# Reading a nanobody interface, one mutation at a time

The target is the UPF0102 protein HMPREF3293_02274 from Christensenella, possibly a single domain of it: MTDAMRLGKAGENMVCRYVLQKGMKLLARNYRAGKGEVDLIALDGKTVVFIEVKTRSNMNFGTAAEAVGYRKQQILIQTAQRYIAEHRLYDSNIRFDVAEVYPKEGSRLNYIENAFGVN

The starting binder is a nanobody of 122 residues: EVQLVESGGGLVQPGGSLTLSCAASGFISSNNIMAWYRQAPGKKRELVAGINYYGIAIVADSVKGRFTISRDNAKNSVYLQMNSLRAEDTAVYYCAAKDSRFLFQRTNFDYWGQGTLVTVSS

Predicted starting complex, target first:
């Protein structure tokens, strides 16, 4: 496992612990469908939460919304639609969150709910 | 104003096939969802199948494996291929649309067609 892969996995593990601490249930990790991937999928009450994990080394102050451009949003939305269809979760609400993780900066986490919507 | 026009309904024998078409005119964004609903006499209108702009579909359990929804974005059209038709499939079929990037089973659709009758009878 490369150092980059270790850092990315550490970041995902931090977000997993955060999600569980918030009372969410973890449904999937690294879900892939078509050309898309969702890092974490969790259940928050009746809402299925699709989480993009951004692991950052030491930098830049982009907002979660700026970090997920329109093209990436479309990919995440389509991947989420495939997950909902595959698991027949058609009555669920959905939400897209972003977690920015700084493993080297004291393991800092910035979690942004509803980073973008579907309408 | 968005207008939805269904076609392809008719009388068909049990076990037969039929293709429904729905053409949208007027404004519809490139992030729309479309669906087919049906209503049999004395019954509530029910979702048959829906499809998002990128071709990802949901299909009601009652027609899974028999009906397929598809779309042609260049023509702003949606299709319902109905195979292995049964008497209980007799209904008025309605096309519906909404400007949304995500399809839910309980979506409240904004635009509706006039409907096309499908009768499955010997």
């Amino acid at each position: 496992m490369t150092d980059a892969m270790r850092l990315g996995k550490a970041g995902e593990n931090m977000v997993c612990r955060y999600v569980l601490q918030k009372g969410m249930k973890l449904l999937a990790r690294n879900y892939r469908a078509g050309k898309g991937e969702v890092d974490l999928i969790a259940l928050d009450g009746k809402t299925v939460v699709f989480i993009e994990v951004k692991t950052r080394s030491n930098m830049n102050f982009g907002t979660a919304a700026e970090a997920v451009g329109y093209r990436k949003q479309q990919i995440l939305i389509q991947t989420a639609q495939r997950y909902i269809a595959e698991h027949r979760l058609y009555d669920s609400n959905i939400r897209f969150d972003v977690a920015e993780v700084y493993p080297k900066e004291g393991s800092r986490l910035n979690y942004i709910e509803n980073a973008f919507g579907v309408n | 104003e968005v207008q939805l026009v269904e076609s392809g309904g008719g009388l068909v024998q049990p076990g037969g096939s039929l293709t429904l078409s729905c053409a949208a005119s007027g404004f519809i964004s490139s992030n729309n969802i479309m669906a087919w609903y049906r209503q049999a006499p004395g019954k509530k209108r029910e979702l048959v199948a829906g499809i998002n702009y990128y071709g990802i579909a949901i299909v009601a359990d009652s027609v899974k494996g028999r009906f397929t929804i598809s779309r042609d974005n260049a023509k702003n059209s949606v299709y319902l291929q109905m195979n292995s038709l049964r008497a209980e499939d007799t209904a008025v079929y309605y096309c519906a649309a909404k400007d949304s990037r995500f399809l839910f089973q309980r979506t409240n659709f904004d635009y509706w067609g006039q409907g096309t009758l499908v009768t499955v009878s010997s």

The target site includes a helical surface from Y70 to A85, a loop from R88 to S92, strand residues N93, I94 and F96, and the tail from G117 to N119. The nanobody meets it mainly through its binding loops, CDR1, CDR2 and CDR3. Numbering is sequential along each chain and follows no antibody scheme.

Every structure here is computed, and every effect on binding is estimated from those models rather than measured. Each variant adds a mutation to the incumbent, the best design so far, and is compared with it.

## 1. F102Y

What happens when F102 in the binder's CDR3 gains a hydroxyl and becomes tyrosine?

Prediction: The effect is strongly negative, and the starting design stays. F102 nestles among target residues A80, Q81, I84, I94 and V118. The variant yields no reliable model of the complex, so its contacts are unknown, but this largely nonpolar pocket may have neither room nor a partner for a hydroxyl.

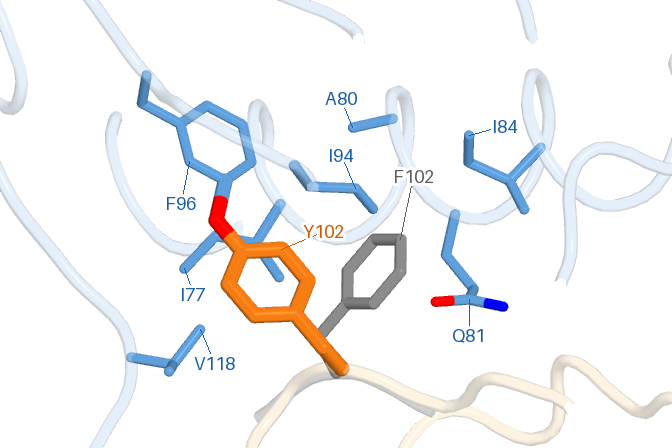
F102Y, with the old side chain gray, the new one orange, and target residues including A80, I84, I94 and V118 blue. These views use one predicted model apiece and draw its polar contacts as dashes; only those that persist from model to model count as bonds in the text.

## 2. R106K

Can lysine stand in for arginine at CDR3 position 106?

Prediction: The swap is harmless but brings no gain, so it is not kept. R106 lies against target D91 and forms a salt bridge with it, whereas lysine only grazes that residue. The bridge appears to contribute little.

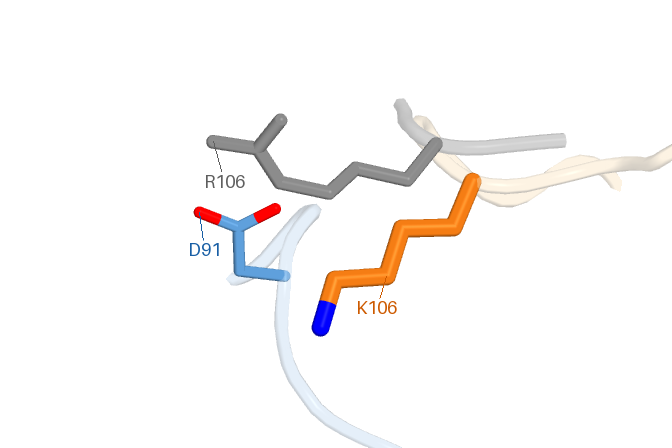
R106K beside target D91.

## 3. L103I

Does it matter if L103 in CDR3 becomes its isomer, isoleucine?

Prediction: The mutation is helpful, and this variant becomes the incumbent. Both residues hydrogen-bond to target Q81 through the backbone, while binder F104 loses its contact with target I94. These contacts do not explain the gain, though branching nearer the backbone might steady the loop.

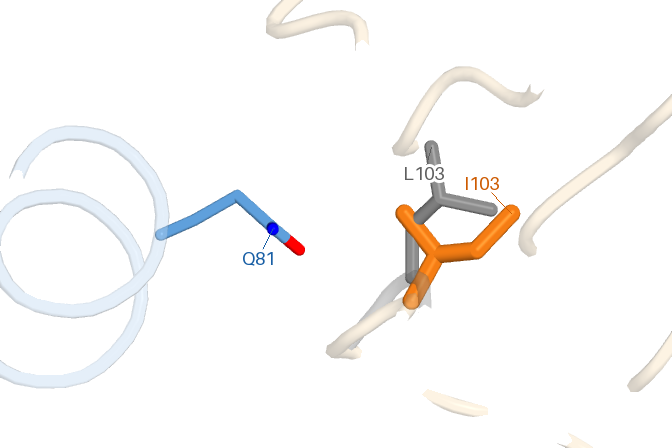
L103I beside target Q81.

## 4. R106H

With I103 in place, how does histidine fare at CDR3 position 106?

Prediction: The effect is neutral, and the incumbent stays. The salt bridge to target D91 gives way to a hydrogen bond with N93, and binder F104 gains contact with target N93 and I94. As with lysine, the bridge seems dispensable.

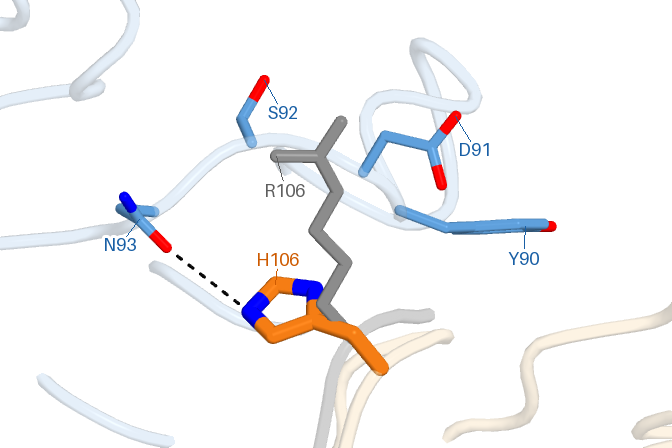
R106H with target Y90, D91, S92 and N93.

## 5. R101Y

What if tyrosine replaces R101 in CDR3?

Prediction: This is very harmful, so arginine remains. R101 hydrogen-bonds to target Q73 and Q74 and to the backbone of G117 and V118, while resting against I77 and V118. Tyrosine bonds to target Y70 and touches Q74, I77, V118 and N119, but arginine's hydrogen bonds vanish, as does the one from binder S100 to target N119.

New bonds from binder N52 to target Q78 and from binder R106 to the D91 backbone evidently do not compensate. A rigid ring probably cannot tie helix to tail as arginine's long, donor-rich side chain does.

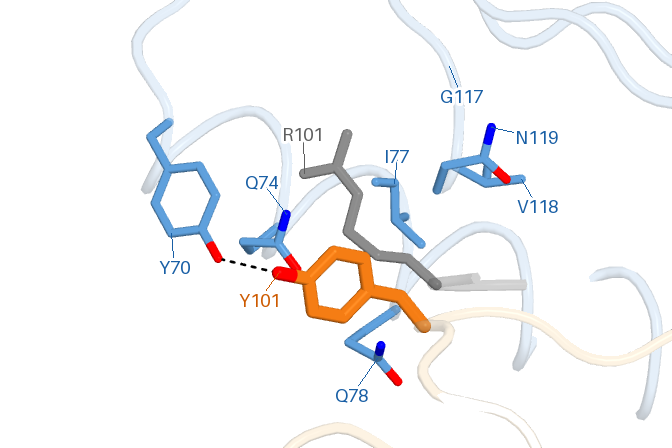
R101Y among target residues including Y70, Q74, I77, V118 and N119.

## 6. I58V

What follows from shortening I58 in CDR2 to valine?

Prediction: The effect is negative, and the variant is set aside. Both side chains lean on target Y90, so the contacts offer no clear explanation. Valine, one carbon smaller, may cover the aromatic ring less snugly.

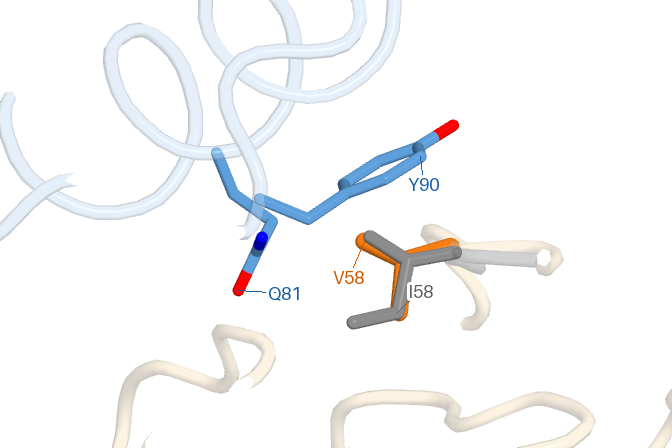
I58V with target Q81 and Y90.

## 7. I56F

How does CDR2 respond when I56 becomes phenylalanine?

Prediction: The mutation is harmful and is dropped. Isoleucine sits against target Q78, Q81 and R82, while the ring shifts along the helix to Q81, R82 and A85. Binder Y54 gains packing against target Q74, but binder I58 leaves target Y90, and target R88 loses both its hydrogen bond to the binder's V59 backbone and its salt bridge to framework D61. The added bulk seems to displace the neighboring stretch of the binder.

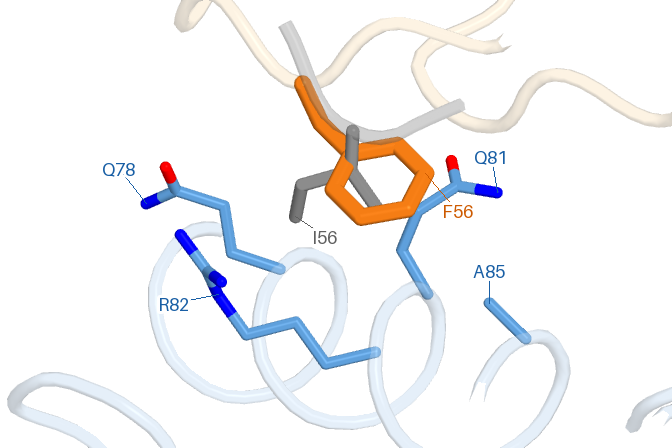
I56F with target Q78, Q81, R82 and A85.

## 8. Y54N

Does exchanging Y54 in CDR2 for the smaller asparagine make a difference?

Prediction: The exchange is harmless, though the incumbent keeps its place. Tyrosine hydrogen-bonds to target Q74 and rests on Q78. Asparagine both touches and hydrogen-bonds to Q78, suggesting that the ring is optional when a polar link to the helix survives.

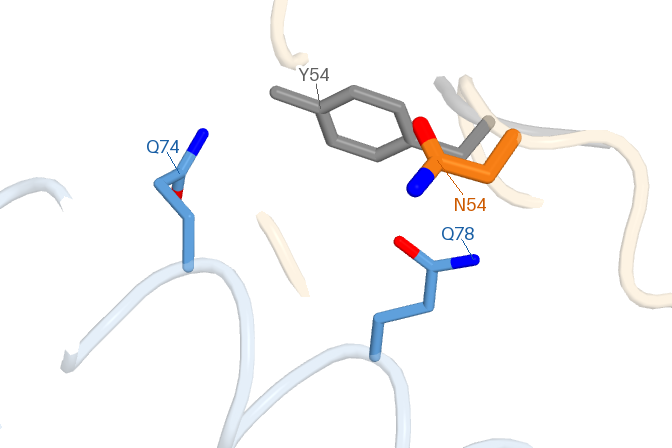
Y54N with target Q74 and Q78.

## 9. R101L

Can nonpolar leucine take over from R101 in CDR3?

Prediction: Its effect is negative, so R101 stays. Leucine touches target Q74, I77 and V118 but makes none of arginine's hydrogen bonds. Although binder N52 gains a bond to target Q78, nonpolar contact seems a poor substitute for that polar network.

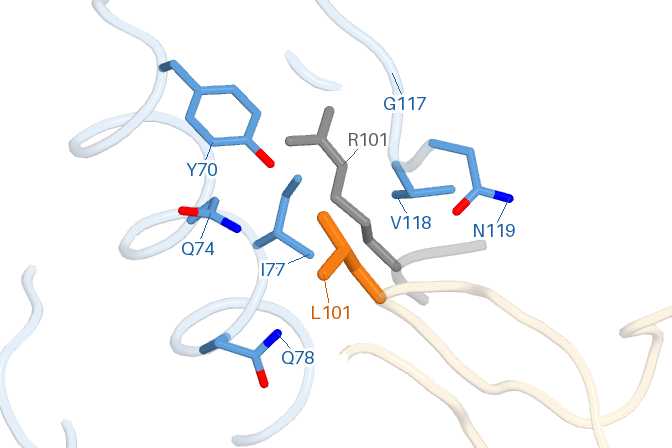
R101L among target residues including Q74, I77, Q78 and V118.

## 10. Y54L

What does leucine do in place of Y54 in CDR2?

Prediction: It is harmful, and tyrosine is retained. Leucine still lies against target Q78, but the hydrogen bond to Q74 is gone. Since asparagine is tolerated, the likely cost is the missing polar group more than the missing ring.

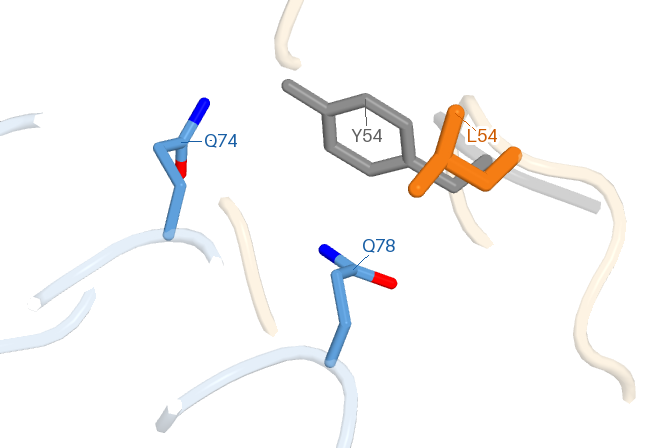
Y54L with target Q74 and Q78.

## 11. R101M

How does methionine, long and flexible but uncharged, serve at CDR3 position 101?

Prediction: The effect is negative, leaving the incumbent unchanged. Methionine reaches target Q74 and I77 but gives up arginine's hydrogen bonds and its contact with V118. Length and flexibility apparently cannot hold the target's tail by themselves.

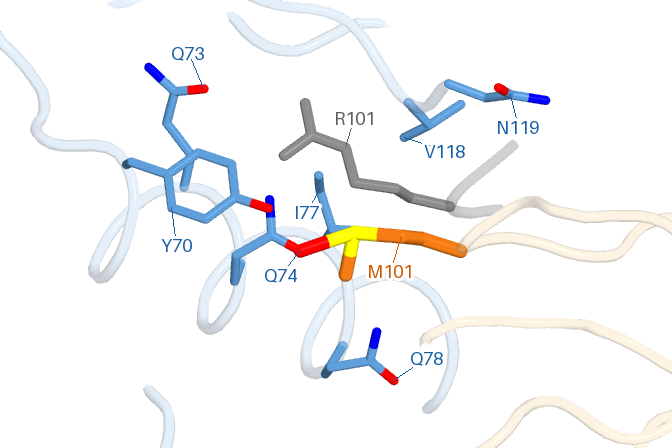
R101M among target residues including Q73, Q74, I77 and V118.

## 12. R101I

And if the same CDR3 arginine becomes compact, branched isoleucine?

Prediction: This mutation is harmful too, and is not kept. Contact with target I77 and V118 survives, but the position's hydrogen bonds do not. Bonds appear from binder N52 to target Q78 and from binder R106 to the D91 backbone, yet they seem worth less than those lost.

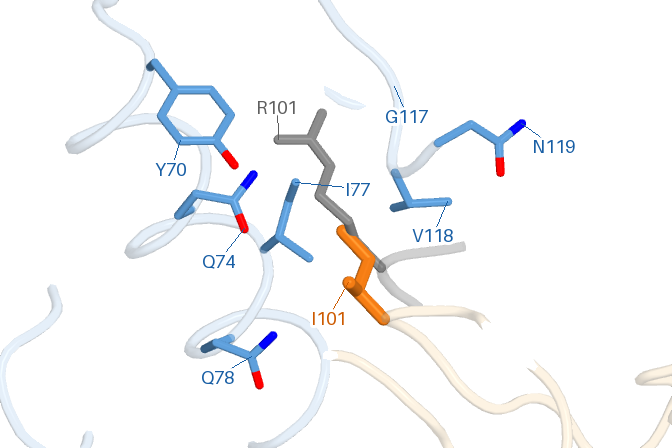
R101I among target residues including I77, Q78 and V118.

## 13. N31G

What comes of replacing N31 in CDR1 with glycine?

Prediction: The effect is negative, so asparagine stays. N31 hydrogen-bonds to target Y70 and Q74, while glycine makes no lasting contact. Removing the amide probably releases this end of the helix, and glycine may also loosen the binder's loop.

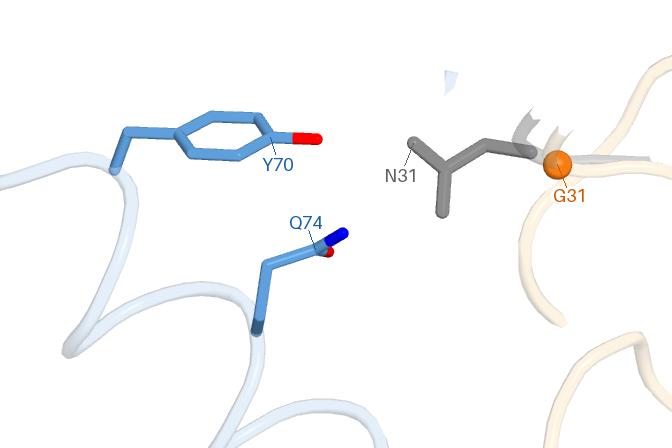
N31G with target Y70 and Q74.

## 14. F102V

Can a smaller hydrophobic residue, valine, replace F102 in CDR3?

Prediction: The mutation is severely harmful and is discarded. In the incumbent, the ring is surrounded by target I77, A80, Q81, I84, I94 and V118. With valine, the binder cannot be placed on the target with confidence. Taken with the tyrosine variant, this suggests a pocket that needs both a large side chain and a nonpolar one.

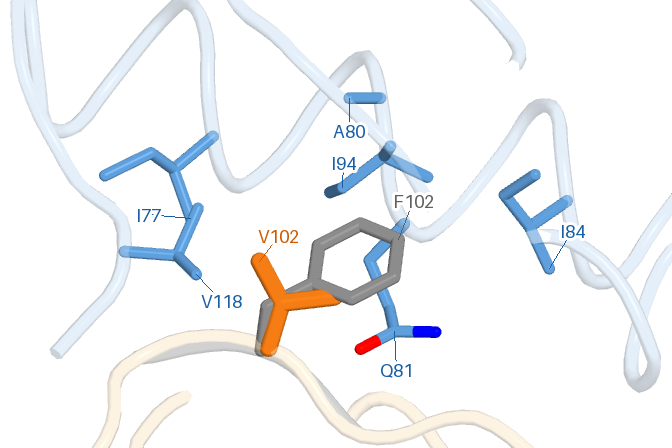
F102V with target I77, A80, Q81, I84, I94 and V118.

## 15. D99E

Does lengthening D99 in CDR3 to glutamate, with the same charge, change anything?

Prediction: The effect is positive, and E99 joins I103 in the new incumbent. Either acid only brushes target N119, so direct contacts do not account for the result. An influence on the shape of CDR3 is possible.

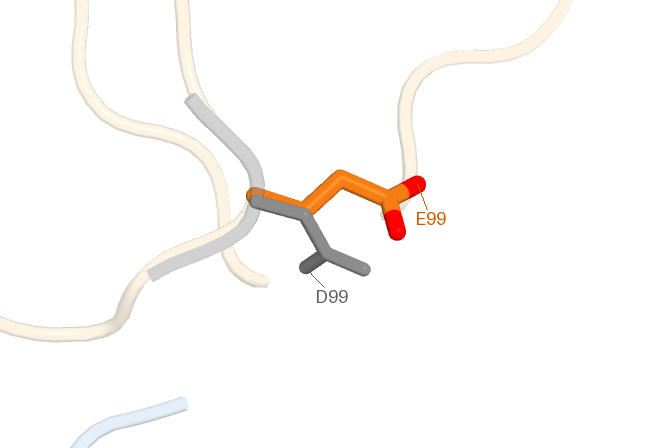
D99E, with no target residue near enough to be drawn.

## 16. F104T

What happens when F104 in CDR3 becomes small, polar threonine?

Prediction: The mutation is helpful and is carried forward. Phenylalanine rests against target Y90, whereas threonine only skims Y90 and S92. Elsewhere, binder I58 gains contact with target A85, and binder R106 with target S92 and N93. Removing the ring may let these other residues settle closer.

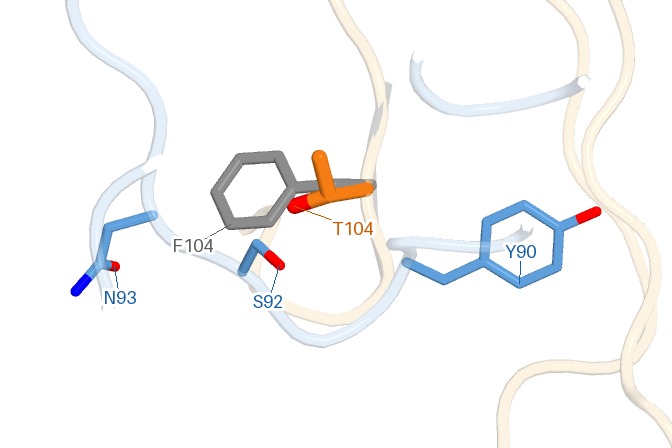
F104T with target Y90, S92 and N93.

## The final design

The best design overall combines L103I, D99E and F104T: EVQLVESGGGLVQPGGSLTLSCAASGFISSNNIMAWYRQAPGKKRELVAGINYYGIAIVADSVKGRFTISRDNAKNSVYLQMNSLRAEDTAVYYCAAKESRFITQRTNFDYWGQGTLVTVSS

Its predicted binding is far better than that of the starting design, and its interface is modelled with confidence.

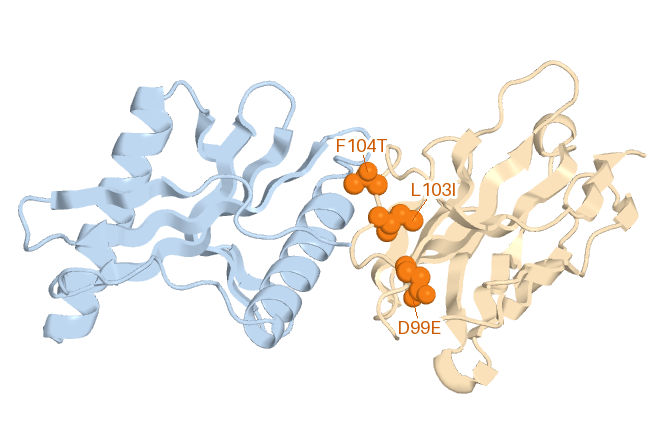
The whole final complex, with the target pale blue, the binder pale orange, and the side chains changed by L103I, D99E and F104T as orange spheres.

## What this target wants from a binder

The predictions favor an interface centered on binder R101 and F102. Arginine at 101 links target Q73 and Q74 to the tail backbone, and tyrosine, leucine, methionine and isoleucine all fall short. Phenylalanine at 102 fills the pocket between helix, strand and tail, where both tyrosine and valine are predicted to be very harmful.

Around that center, the models favor asparagine at binder position 31 and a hydrogen-bonding side chain, tyrosine or asparagine, at 54. Isoleucine is preferred over phenylalanine at 56 and over valine at 58. Within CDR3, they favor glutamate at 99, isoleucine at 103 and threonine at 104, perhaps for indirect reasons, while 106 accepts arginine, lysine or histidine.

The changes to avoid, by these predictions, are stripping polar groups from binder positions 31, 54 and 101, altering the ring at 102, adding bulk at 56 and trimming 58.